# Reshaping a nanobody's grip on a bacterial M67 family peptidase

The surface covered by the binder is a patch of helix and loop on an M67 family peptidase from bacteria, a family of metal-dependent enzymes; the sequence shown may be one domain of it. Leucines give the patch a greasy middle, while lysine, arginine and glutamate put charges around it. The binder is a nanobody that reaches the patch with its three variable loops.

Target sequence: MVLKISSELVAALWEHSEREHPIEACGVIAGSVSDRRPARHIPMENSAYSPTFYEFESKALLALYRELDDRDEVPVVIYHSHTSTEAYPSRTDIAYAGEPDAHYVLLSTREEIASRSEFRSFRIVNGEVSEEPVEIIGD

Starting binder sequence: QVQLQESGGGLVQPGGSLRLSCAASGSNVSRYFMGWYRQAPGKQREPVAISLVDGGIEYAEPVKGRFTISRDNAQNKVYLQMNSLKPEDTAVYYCWLLRPFSISESWGQGTQVTVSS

Residues are numbered sequentially along each chain. Structures and outcomes alike were computed, not measured at the bench, so whether any of these proteins really binds is unknown. Each mutant was built on the running best, meaning the most favored design so far, and replaced it only if predicted to bind better.

## First and second loops, near the target's Ser58 and Tyr96

The first mutant carried p.Phe33Tyr and p.Leu52Gln. With both made, the binder was predicted to bind the target worse, so the starting design remained the running best. Phe33, in the first loop, had rested against the target's Ser58, Leu61 and Leu62; Leu52, in the second, had covered Ser58 and Lys59. The mutant's placement was too uncertain to read new contacts. Extra polarity beside the leucines may have been unwelcome.

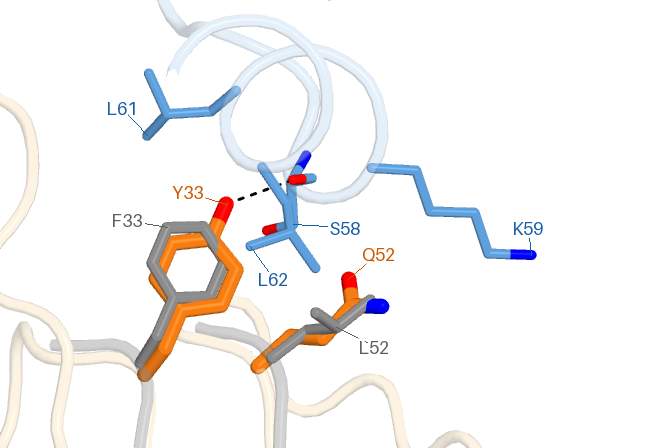
Close-up of p.Phe33Tyr and p.Leu52Gln near the target's Ser58, Lys59, Leu61 and Leu62, with old side chains in gray, new ones in orange and target residues in blue. Here and below, any dashes link polar atoms that lie close in one sampled model; only those that persist from model to model count as bonds in the text.

The next mutant combined p.Arg31Phe and p.Val53Leu. What they produced, where the target was concerned, was predicted binding that was about unaltered, and the running best stayed. Arg31, in the first loop, had lain against the target's Tyr96, and Phe31 held no lasting contact there. In the second loop, Val53 had only grazed Ser58; Leu53 grazed Ser58 and Leu61. A small loss and a small gain may have offset each other.

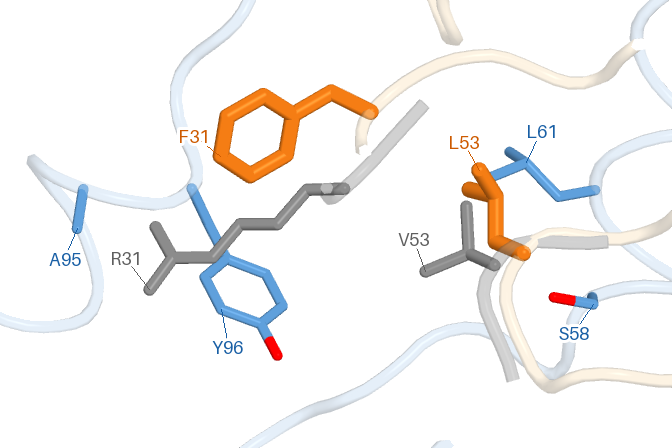
Close-up of p.Arg31Phe and p.Val53Leu near the target's Ser58, Leu61, Ala95 and Tyr96.

Then came p.Asn28Asp with p.Leu52Phe. Together they rendered the binder less potent, by prediction, at binding the target, and they were not kept. Asn28, in the first loop, had no steady contact to lose, whereas Leu52 had covered the target's Ser58 and Lys59. The mutant could not be placed reliably, and the old contacts alone do not explain the decline.

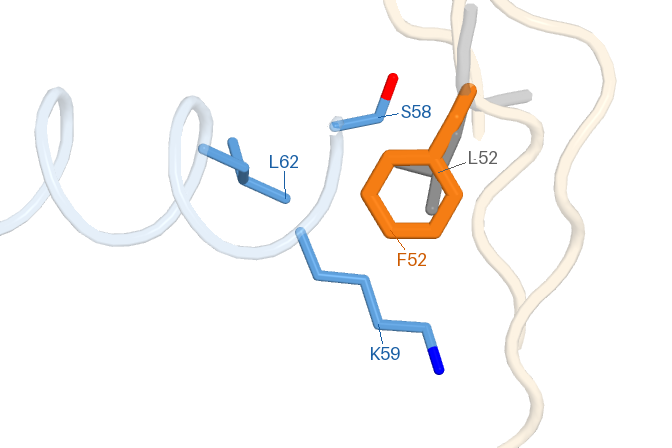
Close-up of p.Leu52Phe near the target's Ser58, Lys59 and Leu62.

Another mutant paired p.Val53Ser and p.Asp54His, neighbors in the second loop. With these changes the binder was expected to bind the target worse, and the running best was again unchanged. Val53 had only brushed the target's Ser58, but Asp54 had lain against that serine and hydrogen-bonded to it through its own backbone. No trustworthy new contacts could be read. Histidine is bulkier than aspartate, which may have suited this spot poorly.

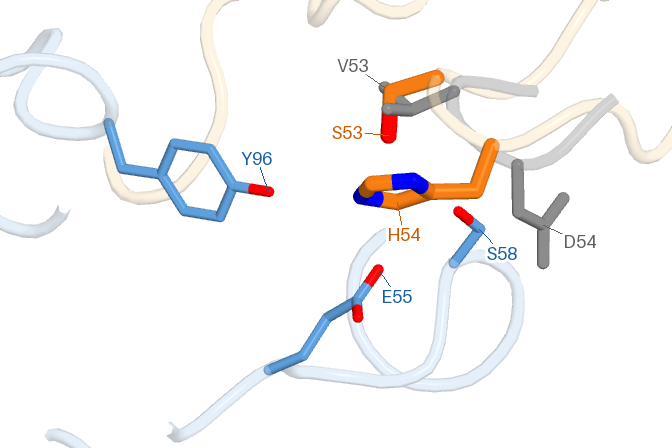
Close-up of p.Asp54His and p.Val53Ser, laid onto the earlier design's pose, near the target's Glu55, Ser58 and Tyr96.

## Third loop, between the target's Phe56 and Glu99

Attention moved to the third loop with p.Phe101Tyr and p.Ile103Arg. What this pair produced, where the target was concerned, was much tighter predicted binding, and the mutant became the running best. Phe101 had sat among the target's Val28, Phe56, Leu61 and Ile78. Tyr101 kept Phe56 and Leu61, added Tyr96, and hydrogen-bonded through its side chain to the backbone of Phe56; its own backbone bonded to Tyr65 and to the backbone of Gly98. Ile103 had touched Val74 and Pro75, while Arg103 touched Tyr65, Pro75 and Glu99 and formed a salt bridge with Glu99. The binder's Pro100 lost its packing against Leu61. The new polar and charged partnerships probably helped, though the two mutations' shares cannot be separated.

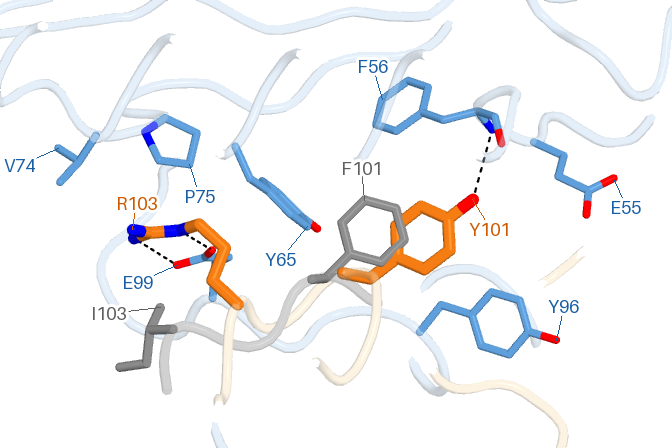
Close-up of p.Phe101Tyr and p.Ile103Arg, with the old binder laid onto the new pose, near the target's Glu55, Phe56, Tyr65, Val74, Pro75, Tyr96 and Glu99.

On that background, p.Ile50Leu was joined by p.Tyr101Arg. The pair rendered the binder far less potent, as modelled, at binding the target, so both were dropped. Ile50, in the second loop, had made only slight contact with the target's Leu62 and Arg66. Tyr101 had far more to lose, and the mutant's own pose was unreliable. Arginine has no aromatic ring to set against Phe56 and Tyr96, a likely handicap.

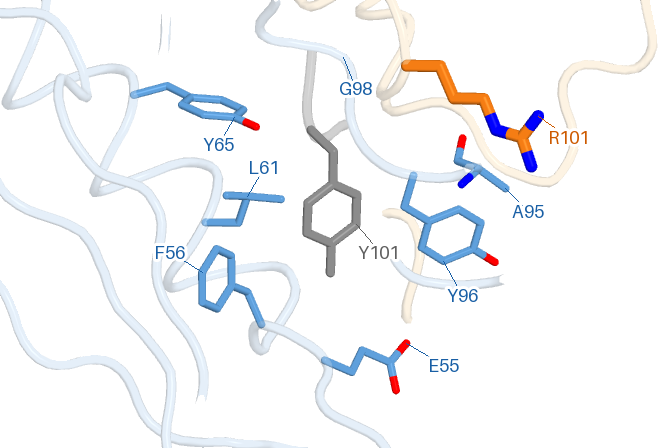
Close-up of p.Tyr101Arg, laid onto the earlier design's pose, near the target's Glu55, Phe56, Leu61, Tyr65, Ala95, Tyr96 and Gly98.

The following mutant held p.Leu52Trp and p.Ser102Tyr, one in the second loop and one in the third. If both were made, the prediction ran, the binder would bind the target much worse; the running best stood. Leu52 had been touching the target's Lys59, and Ser102 its Gly98. The mutant could not be placed with assurance, and these modest contacts do not account for so large a drop.

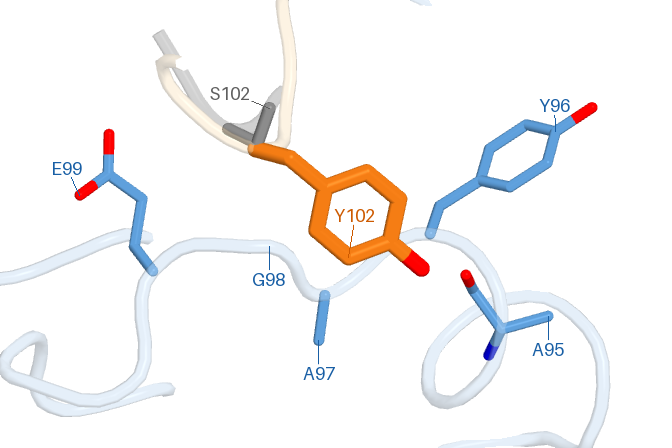
Close-up of p.Ser102Tyr, laid onto the earlier design's pose, near the target's Ala95, Tyr96, Ala97, Gly98 and Glu99.

The same third-loop change returned with a different partner: p.Gly56Ser and p.Ser102Tyr. What they produced, where the target was concerned, was far weaker predicted binding, and neither was carried forward. Gly56, in the second loop, had no steady contact with the target, and Ser102 touched only Gly98. With no dependable new pose, the contacts leave the result unexplained.

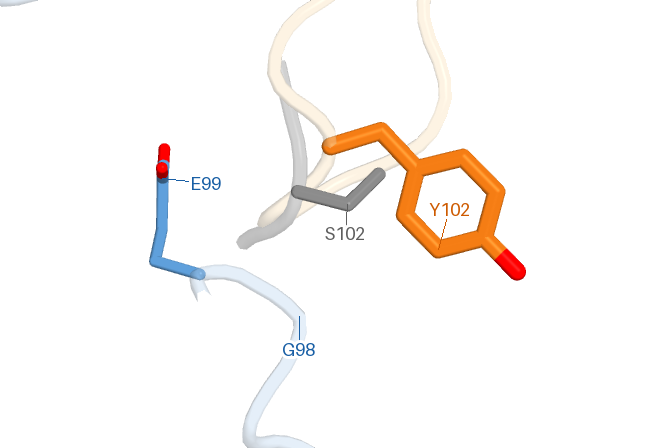
Close-up of p.Ser102Tyr, laid onto the earlier design's pose, near the target's Gly98 and Glu99.

## Second loop at Lys59 and Arg66, third loop at Gly98

Here p.Leu52Trp was tried with p.Glu58Asp, both in the second loop. They rendered the binder much less potent, by prediction, at binding the target, and the running best was retained. Trp52 spread from the target's Lys59 to Ser58 and Leu62 as well. Glu58 had touched Lys59 and formed a salt bridge with Arg66; Asp58 paired with Lys59 instead, while the binder's Glu105 took up Arg66. Phe33 lost Leu62, and Val53 and Asp54 lost their contacts with Ser58. Aspartate's shorter side chain may have served less well, but the mixed contacts do not settle the matter.

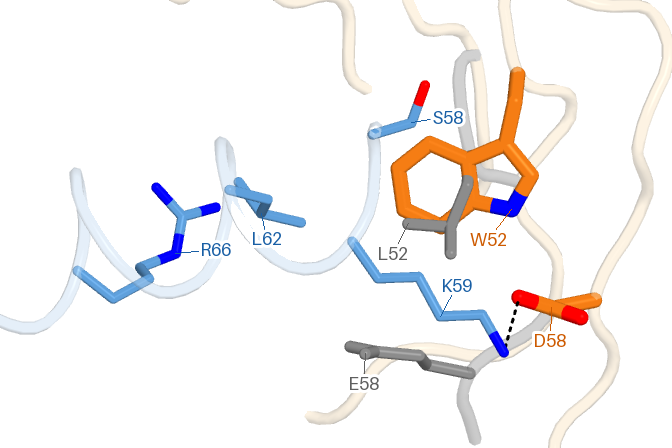
Close-up of p.Leu52Trp and p.Glu58Asp near the target's Ser58, Lys59, Leu62 and Arg66.

Next, p.Tyr101Ile and p.Ser102His altered adjacent third-loop positions. With both in place, the binder was predicted to bind the target far worse, and the running best did not move. Tyr101 had been in contact with the target's Phe56, Leu61 and Tyr96, with hydrogen bonds besides; Ser102 had touched Gly98. No firm new contacts emerged. Isoleucine has neither an aromatic ring nor a hydroxyl, which plausibly hurt.

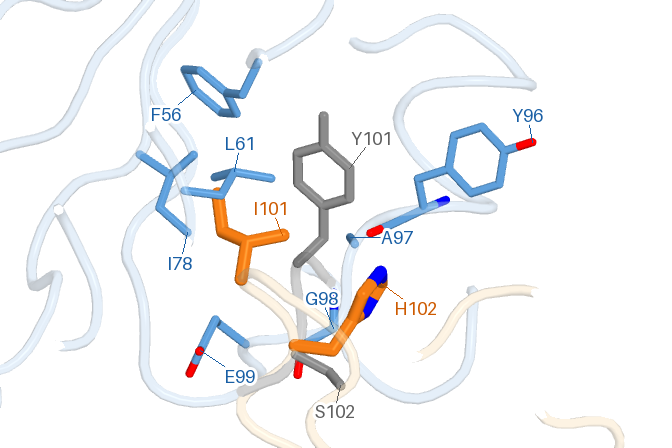
Close-up of p.Tyr101Ile and p.Ser102His near the target's Phe56, Leu61, Ile78, Tyr96, Ala97, Gly98 and Glu99.

A gentler-looking mutant carried p.Leu98Met and p.Ser102Asn. What it showed, where the target was concerned, was weaker predicted binding, so it was set aside. Met98 still lay against the target's Tyr65, as Leu98 had, and Asn102 exchanged packing on Gly98 for a side-chain hydrogen bond to that residue's backbone. These contacts do not explain the loss.

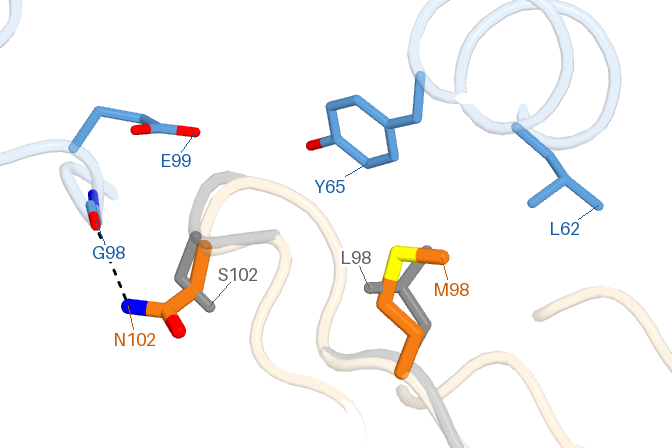
Close-up of p.Ser102Asn and p.Leu98Met near the target's Leu62, Tyr65, Gly98 and Glu99.

The next pair, p.Tyr101Phe and p.Arg103Asn, returned to the two positions at the heart of the third loop. It rendered the binder far less potent, in the model's estimate, at binding the target, and the running best kept Tyr101 and Arg103. Phenylalanine lacks the hydroxyl that had bonded to the target's Phe56 backbone, and asparagine lacks the charge that had paired with Glu99. Those losses probably contributed, though the mutant's pose was uncertain.

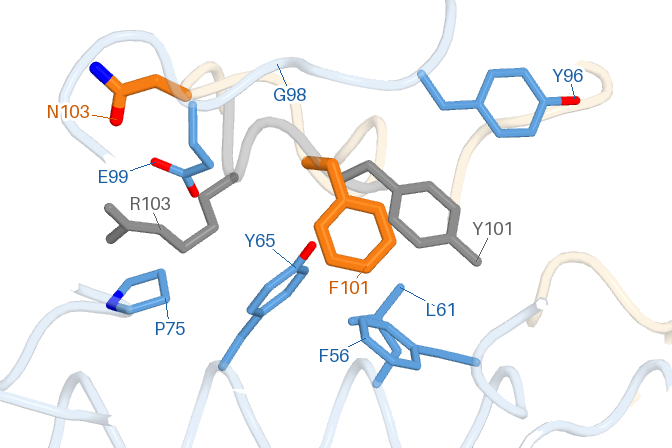
Close-up of p.Tyr101Phe and p.Arg103Asn, laid onto the earlier design's pose, near the target's Phe56, Leu61, Tyr65, Pro75, Tyr96, Gly98 and Glu99.

## Second loop along the target's Ser58 helix

This mutant joined p.Ile50Tyr to p.Asp54Phe. With them, the binder was expected to bind the target much worse, and neither was adopted. Ile50 had grazed the target's Leu62 and Arg66. Asp54 had touched Ser58 while sitting close to Glu57, a like charge. Removing that repulsion brought no predicted benefit. Both new side chains are larger, and the added bulk may have been hard to fit.

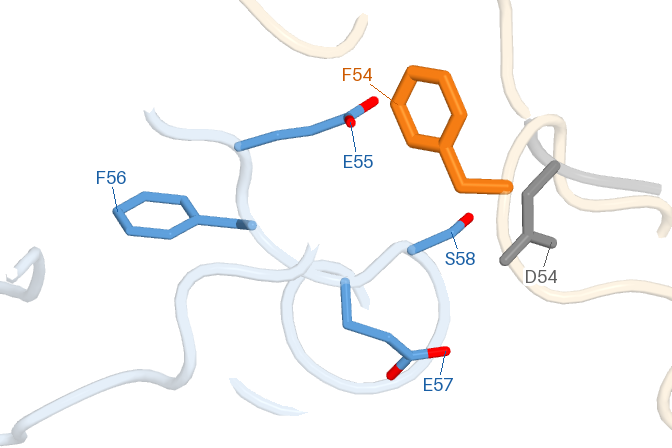
Close-up of p.Asp54Phe, laid onto the earlier design's pose, near the target's Glu55, Phe56, Glu57 and Ser58.

Then p.Leu52Thr was combined with p.Glu58Tyr. What followed, where the target was concerned, was far weaker predicted binding, leaving the running best in place. Leu52 had covered the target's Lys59, and Glu58 had touched Lys59 and paired with Arg66. New contacts could not be trusted. Tyrosine carries no negative charge to offer Arg66, a probable cost.

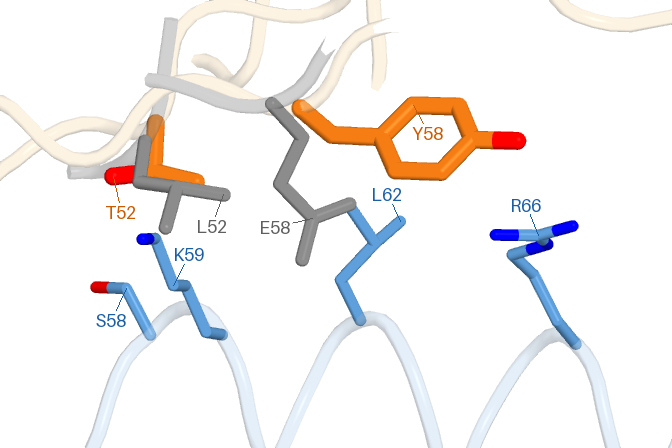
Close-up of p.Leu52Thr and p.Glu58Tyr near the target's Ser58, Lys59, Leu62 and Arg66.

Another mutant had p.Arg31Leu in the first loop and p.Leu52Glu in the second. These rendered the binder far less potent, as predicted, at binding the target, and the running best held. Arg31 had hydrogen-bonded to the target's Tyr96, which leucine's side chain cannot do; that may be part of the answer. Glu52 might have attracted Lys59, but no reliable pose showed it.

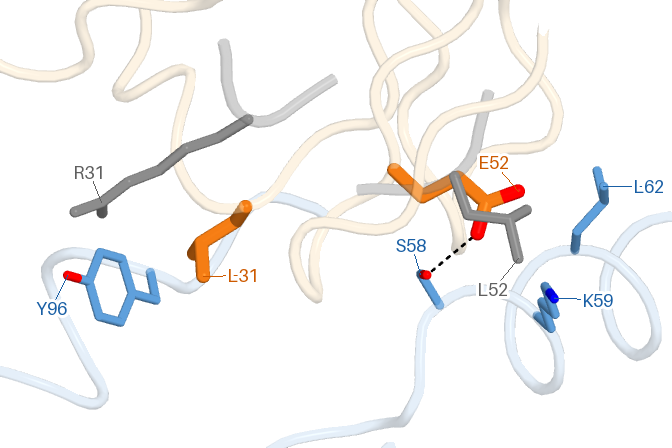
Close-up of p.Leu52Glu and p.Arg31Leu near the target's Ser58, Lys59, Leu62 and Tyr96.

## Third loop at Gly98, second loop at Ser58

Two third-loop mutations, p.Pro100Ile and p.Ser102Asn, came next. If they were made, the model foresaw, the binder would bind the target far worse, so they were rejected. Pro100 had only skimmed the target's Leu61 and Tyr65, and Ser102 had touched Gly98. Such light contacts, with no dependable replacement pose, do not explain the size of the fall.

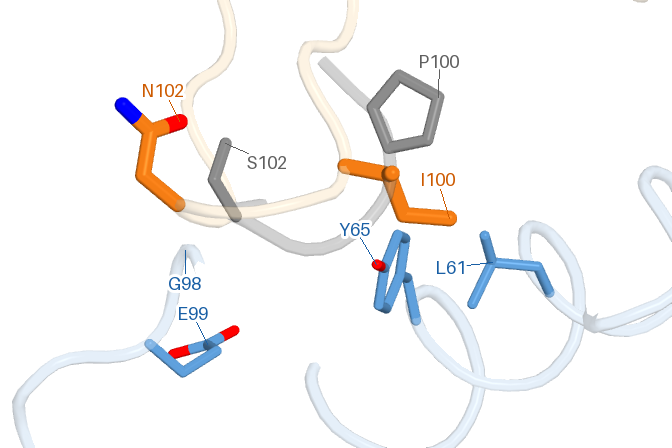
Close-up of p.Pro100Ile and p.Ser102Asn, laid onto the earlier design's pose, near the target's Leu61, Tyr65, Gly98 and Glu99.

After that, p.Val53Thr accompanied p.Ser102Tyr. What the two produced, where the target was concerned, was tighter predicted binding, and this mutant became the running best. Val53 had bonded to the target's Ser58 through its backbone; Thr53 did so through its side chain. Tyr102 kept Gly98 and added a side-chain hydrogen bond to the backbone of Ala95. Leu52 regained Ser58, while Phe33 lost Leu61 and Tyr101 lost its backbone bond with Gly98. The added polar contact at Ala95 may have helped, but Tyr102 had fared badly with other partners, so it cannot be credited alone.

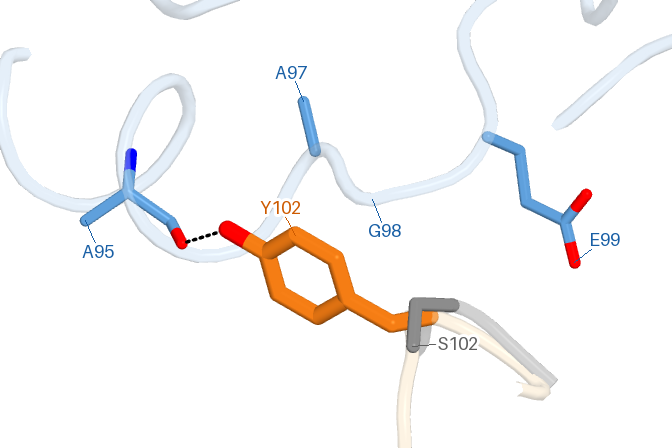
Close-up of p.Ser102Tyr near the target's Ala95, Ala97, Gly98 and Glu99.

On the new background, p.Leu52Trp was tried with p.Ser104Glu. Together they rendered the binder more potent, by prediction, at binding the target, and they were carried forward. Trp52 covered the target's Ser58, Lys59 and Leu62, one residue more than Leu52. Glu104, like Ser104, had no steady contact. Elsewhere, Tyr37 in the framework hydrogen-bonded to Arg66, Glu58 paired with Lys59, and Glu105 paired with Arg66. Against this, Phe33 and Ile50 lost Leu62, and Thr53 lost its bond to Ser58. Trp52's larger surface is a plausible contributor, but the pair was not separated.

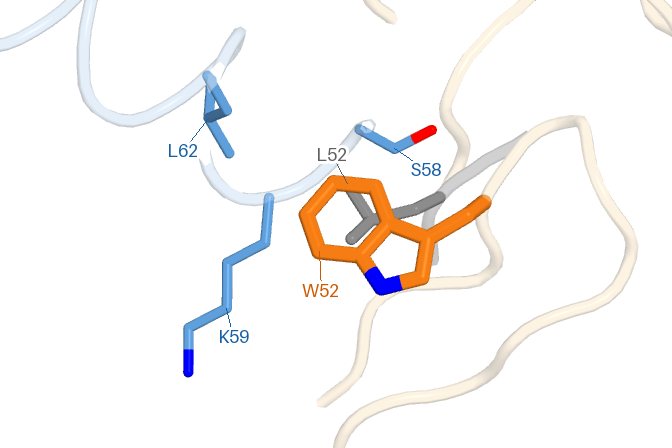
Close-up of p.Leu52Trp near the target's Ser58, Lys59 and Leu62.

That mutant was the overall best, predicted to bind far better than the starting design. It carried Trp52, Thr53, Tyr101, Tyr102, Arg103 and Glu104.

Overall best binder sequence: QVQLQESGGGLVQPGGSLRLSCAASGSNVSRYFMGWYRQAPGKQREPVAISWTDGGIEYAEPVKGRFTISRDNAQNKVYLQMNSLKPEDTAVYYCWLLRPYYREESWGQGTQVTVSS

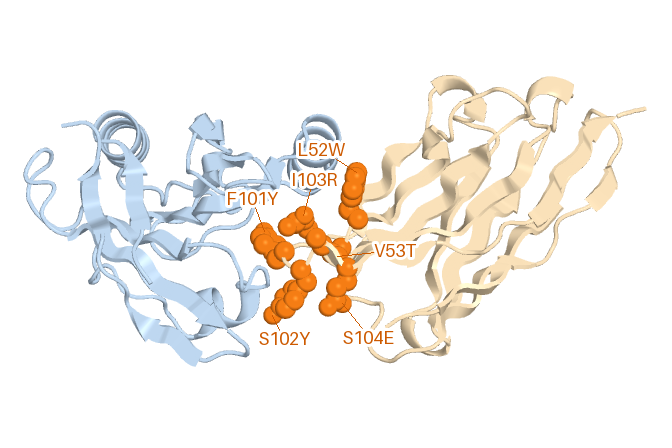
The whole complex, with the target in pale blue, the binder in pale orange and the side chains that differ from the start as orange spheres.

## What this target wants from a binder

The predictions favored a third loop that combines aromatic rings with charge. Position 101 carried much of the interface and seemed to want tyrosine: its ring met the target's Phe56, Leu61 and Tyr96, and its hydroxyl reached the Phe56 backbone. Arginine, isoleucine and phenylalanine all did worse there, though always alongside another mutation. Position 103 favored a positive charge facing Glu99. Position 102 accepted tyrosine beside Gly98 and Ala95, but only in the mutant that also had Thr53; histidine and asparagine appeared only in weaker mutants.

In the second loop, position 52 favored a broad side chain over Ser58, Lys59 and Leu62. Tryptophan depended on its company, failing twice before it succeeded, while glutamine, phenylalanine, threonine and glutamate appeared only in weaker mutants. Position 58 favored glutamate near Lys59 and Arg66, since aspartate and tyrosine both coincided with large losses. Glu105, never varied, offered a second negative charge to Arg66.

The predictions also advised caution with bulky rings at position 54, with replacements for Ile50, and with added polarity at Phe33. Since every mutant changed two positions, these remain leanings, not isolated effects. The broader lesson is to match the target's charges, keep aromatic and greasy surface over its leucines, and judge a mutation together with its neighbors.